# Fitting an antibody to 4a-hydroxytetrahydrobiopterin dehydratase

How can a binder cover nonpolar side chains while accommodating the charges among them? This mostly helical site on 4a-hydroxytetrahydrobiopterin dehydratase from Aliicoccus persicus mixes aliphatic residues and a tyrosine with lysine, arginine and glutamate, whose charges are costly to take out of water.

Target sequence: MSVMEQVKKLEDKDWVLKNDDLIVKKFTFENHLDGANFAKKVSVYAEAVIHHPEIRIGYKEVTVGWRTYSEDGLTEKDVAGAKATDRLFKVMF

Starting antibody Fv: VH: EVQLVESGGGLVQPGGSLRLSCAASGFTLINYNIHWVRQAPGKGLEWVASILPDIDLIYYADSVKGRFTISADTSKNTAYLQMNSLRAEDTAVYYCARAKNPYTSAYGLAYWGQGTLVTVSS VL: DIQMTQSPSSLSASVGDRVTITCRASQSIGNYLAWYQQKPGKAPKLLIYSASSLQSGVPSRFSGSRSGTDFTLTISSLQPEDFATYYCQQNDHLPLTFGEGTKVEIK

Modelled complex:
Amino acid sequence: MSVMEQVKKLEDKDWVLKNDDLIVKKFTFENHLDGANFAKKVSVYAEAVIHHPEIRIGYKEVTVGWRTYSEDGLTEKDVAGAKATDRLFKVMF
Amino acid sequence: EVQLVESGGGLVQPGGSLRLSCAASGFTLINYNIHWVRQAPGKGLEWVASILPDIDLIYYADSVKGRFTISADTSKNTAYLQMNSLRAEDTAVYYCARAKNPYTSAYGLAYWGQGTLVTVSS
Amino acid sequence: DIQMTQSPSSLSASVGDRVTITCRASQSIGNYLAWYQQKPGKAPKLLIYSASSLQSGVPSRFSGSRSGTDFTLTISSLQPEDFATYYCQQNDHLPLTFGEGTKVEIK
């Protein structure tokens, strides 16, 4: 299954494809600290796999964006990152 | 002092099962990637599996997928490798190793146990 | 998976010789390359991490370098205790992968 076929399945999980090179999802929380703790766990994953997302912590929401700057488009690492992000959210909340 | 002690190796028949333990001391297991690395007699090093217990992040080499299960019990500060459907080619010394830094393995495997021998033979 | 091609598979050298061992990655791994020393019957010992950083307690005669996807371990003046097998390992991608090893024998 190609990277783009996998990205299409992530769109069913509310990930948004932007400019063919970035997949982004917004998560919402009952309080600000839950968002910060979630962002920390995503960062632990990123350290483990040496592939880091853009993470934006807003009031009671966190936006996570996966892309691969050294490649022309999205990679398997971005798909894996999105899946791990969703799994972490599901386990924590 | 950081220490890793493997145990549970032995002689087993093909198709059999064995569980290896990696008892850790001097650090908190939950924060580190723990790796199993094996070495067949007279051969090189082969990475087998890893776990980062903090987020339950687990990876396997293709050669062991579906047969081996890595796990950790943080209350015992111990990692495990459950080996099922063993084959002759699984014969090796099995090492557990800890990454140098918390959360990442980017800086190599700085701490190793002395290994435990698994022999798969009729 | 990233393949690590290590050469030579073995070599013999005299005490005092400069020894060079090479490792090539099948794709870019940045500087995420480690070197290990293993003596018979013992666990591997980390020598070099991040391609060129010397692990604490390792003698300064050991050094590492990178050119693109080619990595080199150098022992500037071989000592009798350096009889061992040396392995490279990439740690940029999972699964982690090792080179096949280089056995260094002292004449």

All structures and outcomes here are computed predictions, untested by experiment. H: and L: mark the binder's heavy and light chains, target residues have no prefix, and numbering is sequential along each chain. Each trial modifies the template, the best design so far.

## The heavy-chain loops and their light-chain neighbours

Trial 1. H:Ile55 nestles against Val44, Tyr45 and Leu88, H:Leu57 against Tyr45, and H:Tyr103 against Val44. Would you expect H:Ile55 to Val, H:Leu57 to Thr and H:Tyr103 to Ser to help engagement?

Prediction: No, they should hinder it greatly. No reliable pose emerges, plausibly because all three substitutions remove nonpolar surface.

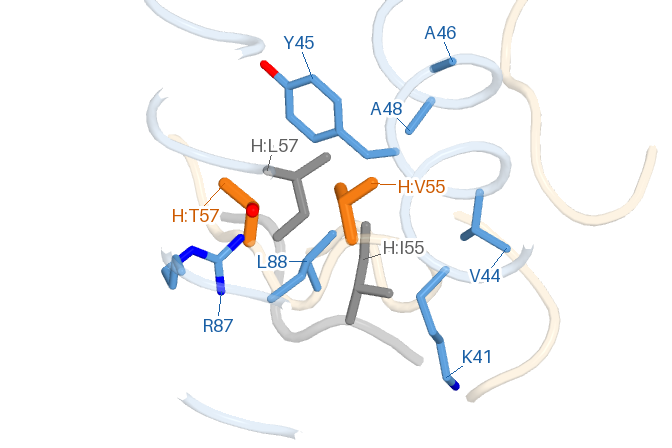
H:Ile55 to Val and H:Leu57 to Thr overlaid on the earlier pose near Val44, Tyr45 and Leu88, with old side chains gray, new ones orange and target residues blue. In every panel, a dashed line is a polar contact in that particular model; the description keeps to bonds found in a majority of the models.

Trial 2. L:Asn31 makes no lasting target contact. Is the L:Asn31 to Asp variant expected to bind worse than the template?

Prediction: No, it is about equivalent, and the template stays. Aspartate also lacks a steady partner, which probably explains the indifference.

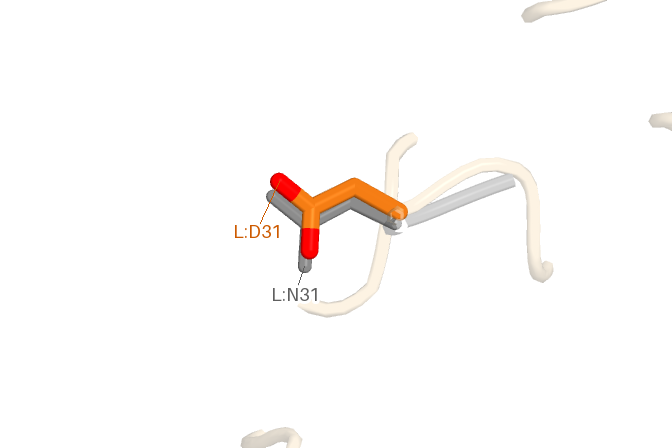
L:Asn31 to Asp, with no target residue near enough to draw.

Trial 3. H:Tyr103 touches Val44 and shares a backbone hydrogen bond with Ala48, while L:Asn91 grazes Ile50. Up, down or flat: predicted binding after H:Tyr103 to Met and L:Asn91 to Arg?

Prediction: Sharply down. The binder's placement becomes uncertain. Losing the ring or bringing a charge near Ile50 could be responsible.

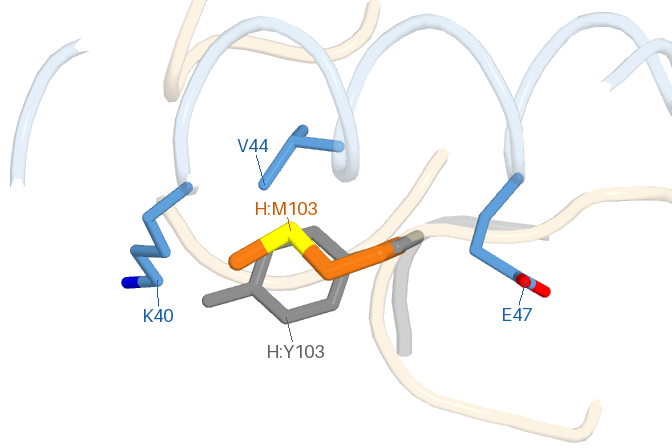
H:Tyr103 to Met beside Lys40, Val44 and Glu47.

Trial 4. H:Asp54 forms a salt bridge with Lys41, H:Leu57 meets Tyr45, and H:Thr104 hydrogen-bonds to Glu47's backbone. Do H:Asp54 to His, H:Leu57 to Phe and H:Thr104 to Ile give a stronger or weaker modelled binder?

Prediction: Much weaker. No dependable complex forms. Histidine lacks the negative charge and isoleucine the hydroxyl, so both polar links are probably lost.

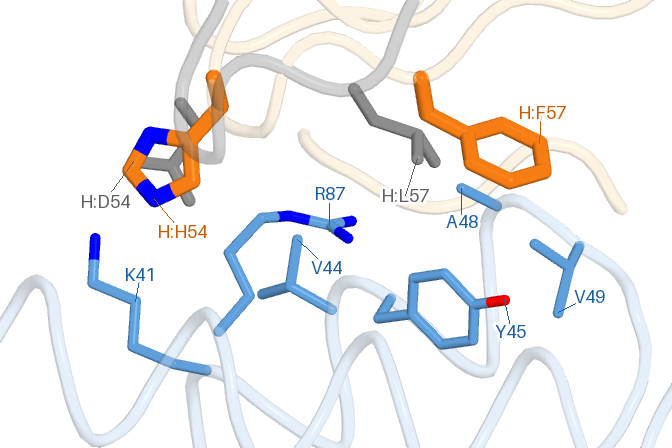
H:Leu57 to Phe and H:Asp54 to His near Lys41, Val44 and Tyr45.

Trial 5. Besides touching Val44, Tyr45 and Leu88, H:Ile55 hydrogen-bonds through its backbone to Arg87. Would you expect H:Ile55 to Val alone to help?

Prediction: No, it should hinder engagement severely. Removing a single methylene leaves the pose unresolved, suggesting that isoleucine's reach matters on this nonpolar patch.

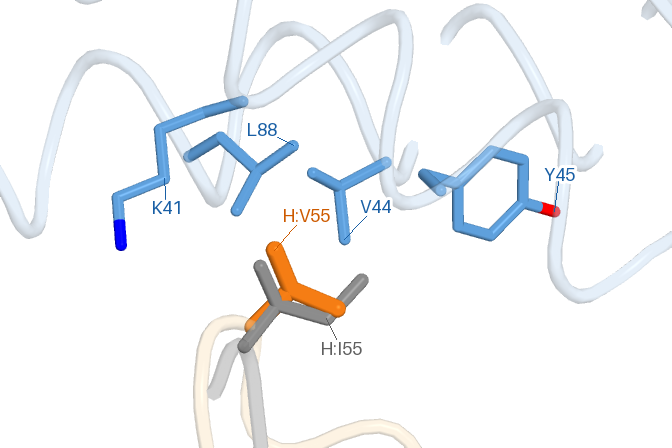
H:Ile55 to Val among Lys41, Val44, Tyr45 and Leu88.

Trial 6. H:Leu52 brushes Val44 and Ala48, H:Asp56 skims Arg87, and H:Thr104 rests against Glu47. Is predicted binding worse with H:Leu52 to Phe, H:Asp56 to Asn and H:Thr104 to Glu?

Prediction: Yes, far worse. With no trustworthy pose, repulsion from Glu47 and crowding by phenylalanine remain only possible explanations.

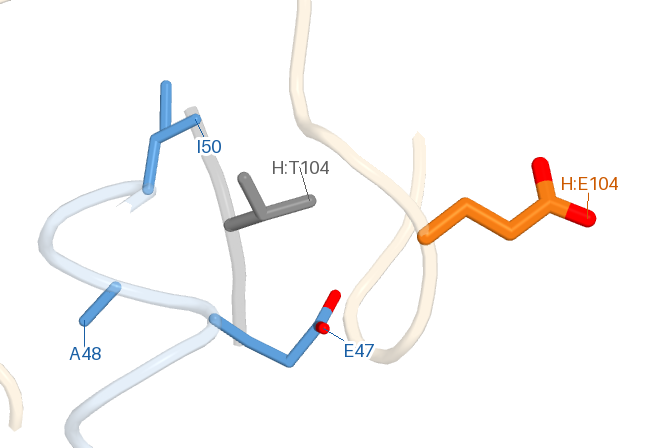
H:Thr104 to Glu overlaid on the earlier pose near Glu47, Ala48 and Ile50.

Trial 7. H:Asp54 pairs with Lys41, and H:Leu57 leans on Tyr45. Up, down or flat: modelled binding after H:Asp54 to Gln and H:Leu57 to Gly?

Prediction: Far down. The binder finds no settled position, perhaps because it gives up a charge pair and a nonpolar contact together.

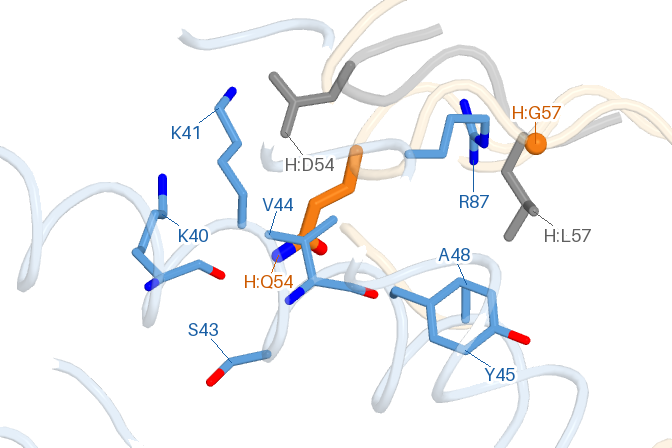
H:Asp54 to Gln and H:Leu57 to Gly overlaid on the earlier pose near Lys41 and Tyr45.

## The light chain beside Ile50

Trial 8. L:Asp92 just reaches Val49, Ile50 and Lys77. Is the L:Asp92 to Gly variant a stronger or weaker predicted binder?

Prediction: Stronger, and it becomes the template. Glycine only brushes Ile50, so no new contact explains the gain. Removing a carboxylate from nonpolar neighbours may help.

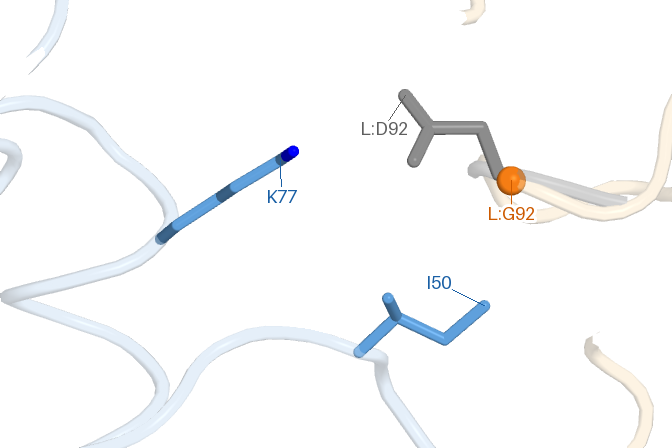
L:Asp92 to Gly near Ile50 and Lys77.

## The helix from Lys40 to Ala48

Trial 9. H:Asn33 grazes Ala48, H:Asp54 holds its salt bridge to Lys41, and H:Asn101 has no steady contact. Would you expect H:Asn33 to Leu, H:Asp54 to Tyr and H:Asn101 to Glu to help?

Prediction: Yes, they should help, and all carry forward. H:Leu33 settles against Ala48. H:Tyr54 lies against Lys41 and Val44, with a backbone hydrogen bond to Lys41, which H:Ile55 now touches too. H:Glu101 remains unengaged. Broader packing seems to outweigh the salt bridge, though the credit cannot be divided.

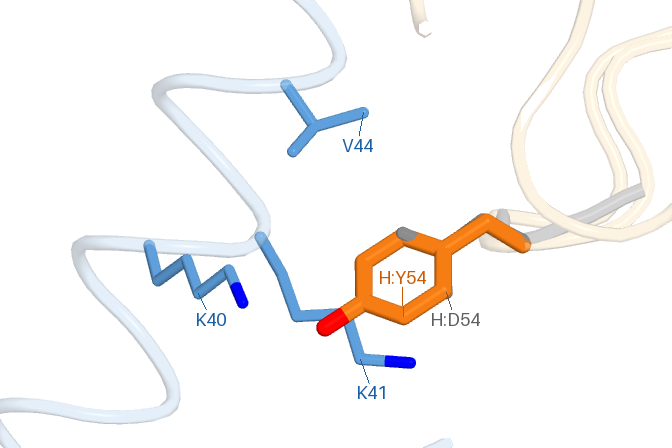
H:Asp54 to Tyr beside Lys40, Lys41 and Val44.

Trial 10. H:Asp56 now lacks a steady contact, H:Tyr103 meets Val44 and Ala48, and L:Leu94 skims Ala48 and Val49. Is modelled binding worse with H:Asp56 to Leu, H:Tyr103 to Trp and L:Leu94 to Phe?

Prediction: No, it is better, and the template takes all three. H:Trp103 keeps the Val44 contact and the backbone bond with Ala48, L:Phe94 grazes Ala48, and H:Leu56 stays free. Such similar contacts leave the gain unexplained.

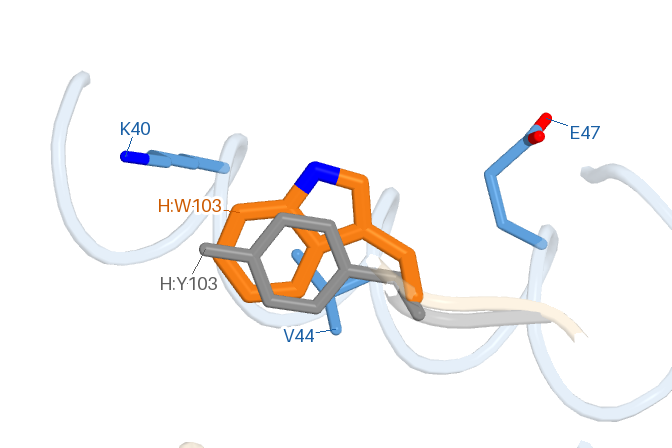
H:Tyr103 to Trp beside Lys40, Val44 and Glu47.

## Around Ile50 and Tyr45

Trial 11. H:Pro102 has no persistent contact, and L:Asn91 lightly touches Ile50. Up, down or flat: predicted binding after H:Pro102 to Lys and L:Asn91 to Leu?

Prediction: Up, and both join the template. Contacts at these positions are unchanged and offer no explanation, although leucine may suit Ile50 better than an amide does.

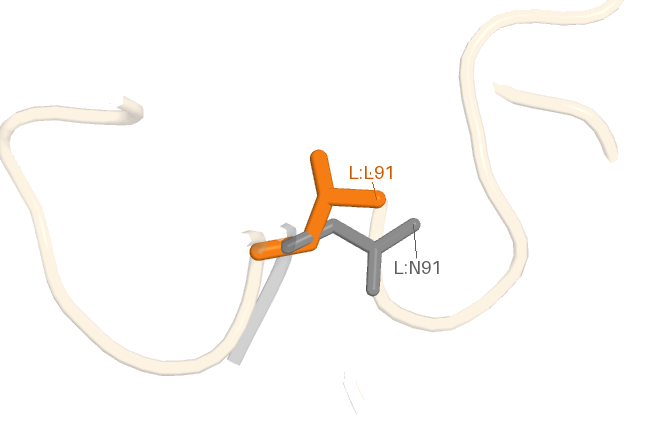
L:Asn91 to Leu, with no target residue near enough to draw.

Trial 12. H:Leu57 rests on Tyr45, and L:Leu91 brushes Ile50. Do H:Leu57 to Glu and L:Leu91 to Trp give a stronger or weaker predicted binder?

Prediction: Much weaker. H:Glu57 keeps Tyr45 and adds a salt bridge to Arg87, L:Trp91 presses against Ile50, and H:Leu52 against Val44. However, H:Tyr54 loses its backbone bond to Lys41. The cost of desolvating glutamate or accommodating tryptophan may exceed what the added contacts return.

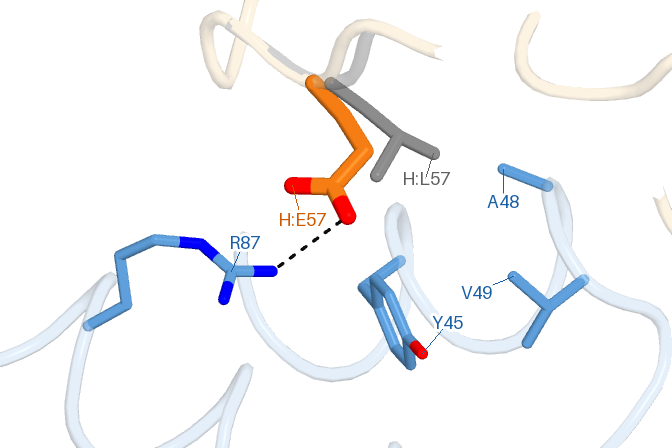
H:Leu57 to Glu near Tyr45 and Arg87.

## The patch from Lys41 to Leu88

Trial 13. H:Tyr54 covers Lys40, Lys41 and Val44, H:Leu57 meets Tyr45, and L:Tyr32 meets Ile50. Would you expect H:Tyr54 to His, H:Leu57 to Phe and L:Tyr32 to His to help?

Prediction: No, they should hinder engagement greatly. H:His54 retains Val44 and the backbone bond but loses packing against both lysines. H:Phe57 reaches Tyr45 and Val49, and L:His32 still meets Ile50. The smaller, more polar histidines may cover the site poorly, though phenylalanine could also contribute.

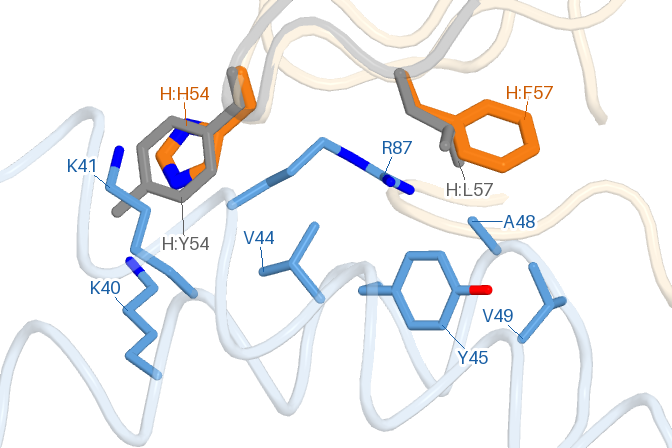
H:Tyr54 to His and H:Leu57 to Phe near Lys40, Lys41, Val44, Tyr45 and Val49.

Trial 14. H:Tyr54 spans Lys40, Lys41 and Val44. Is the H:Tyr54 to Lys variant expected to bind worse?

Prediction: Yes, it is worse. The new lysine merely grazes Lys41. It probably suffers from lacking a broad ring and from facing like charges.

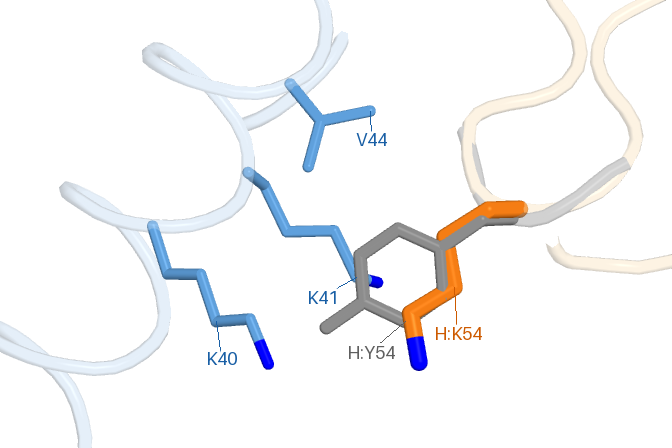
H:Tyr54 to Lys beside Lys40, Lys41 and Val44.

Trial 15. H:Ile55 now touches Lys41, Val44, Tyr45 and Leu88, with its backbone bonded to Arg87. Up, down or flat: modelled binding after H:Ile55 to Val in this template?

Prediction: Down. Valine keeps the packing partners but loses the Arg87 bond, while H:Leu56 gains contact with Val91. The penalty is milder than in trial 5, perhaps because the surrounding interface now holds the pose.

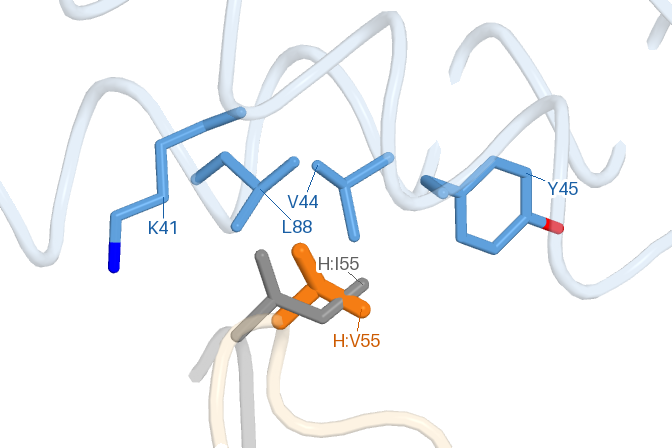
H:Ile55 to Val among Lys41, Val44, Tyr45 and Leu88.

## The whole interface

The best design comes from trial 11 and includes the substitutions from trials 8, 9 and 10. Its interface is confidently modelled, and it is predicted to bind far better than the start.

Final sequence: VH: EVQLVESGGGLVQPGGSLRLSCAASGFTLINYLIHWVRQAPGKGLEWVASILPYILLIYYADSVKGRFTISADTSKNTAYLQMNSLRAEDTAVYYCARAKEKWTSAYGLAYWGQGTLVTVSS VL: DIQMTQSPSSLSASVGDRVTITCRASQSIGNYLAWYQQKPGKAPKLLIYSASSLQSGVPSRFSGSRSGTDFTLTISSLQPEDFATYYCQQLGHFPLTFGEGTKVEIK

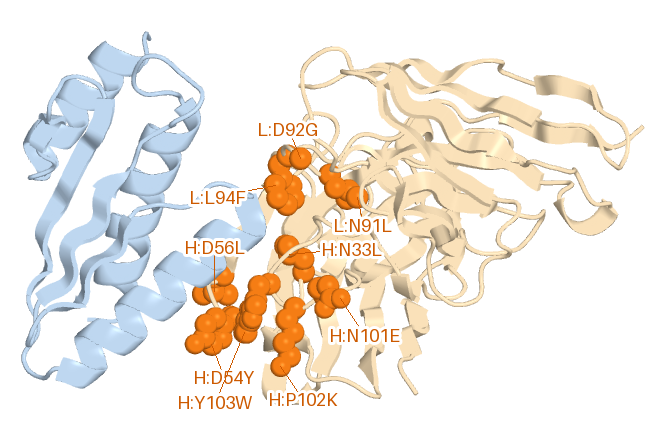
The final complex, with the target pale blue, the binder pale orange and side chains that differ from the start as orange spheres.

What does this target want from a binder? The predictions favor broad aromatic and aliphatic cover: H:Tyr54 across Lys40, Lys41 and Val44, H:Ile55 reaching Tyr45 and Leu88, H:Leu57 on Tyr45, and H:Leu33 on Ala48. The aromatic H:Trp103 and hydroxyl-bearing H:Thr104 add packing and hydrogen bonds to the target backbone, while H:Ala106 and L:Tyr32 cover Ile50. Nearby, the favored designs carry the uncharged L:Leu91 and L:Gly92.

Single substitutions argue against valine at H:55 and lysine at H:54. Less certainly, because these changes come in combinations, the predictions disfavor replacing H:Leu57 or H:Thr104, removing the ring at H:103, or placing arginine or tryptophan at L:91. Overall, they favor a close nonpolar fit over pairing every target charge.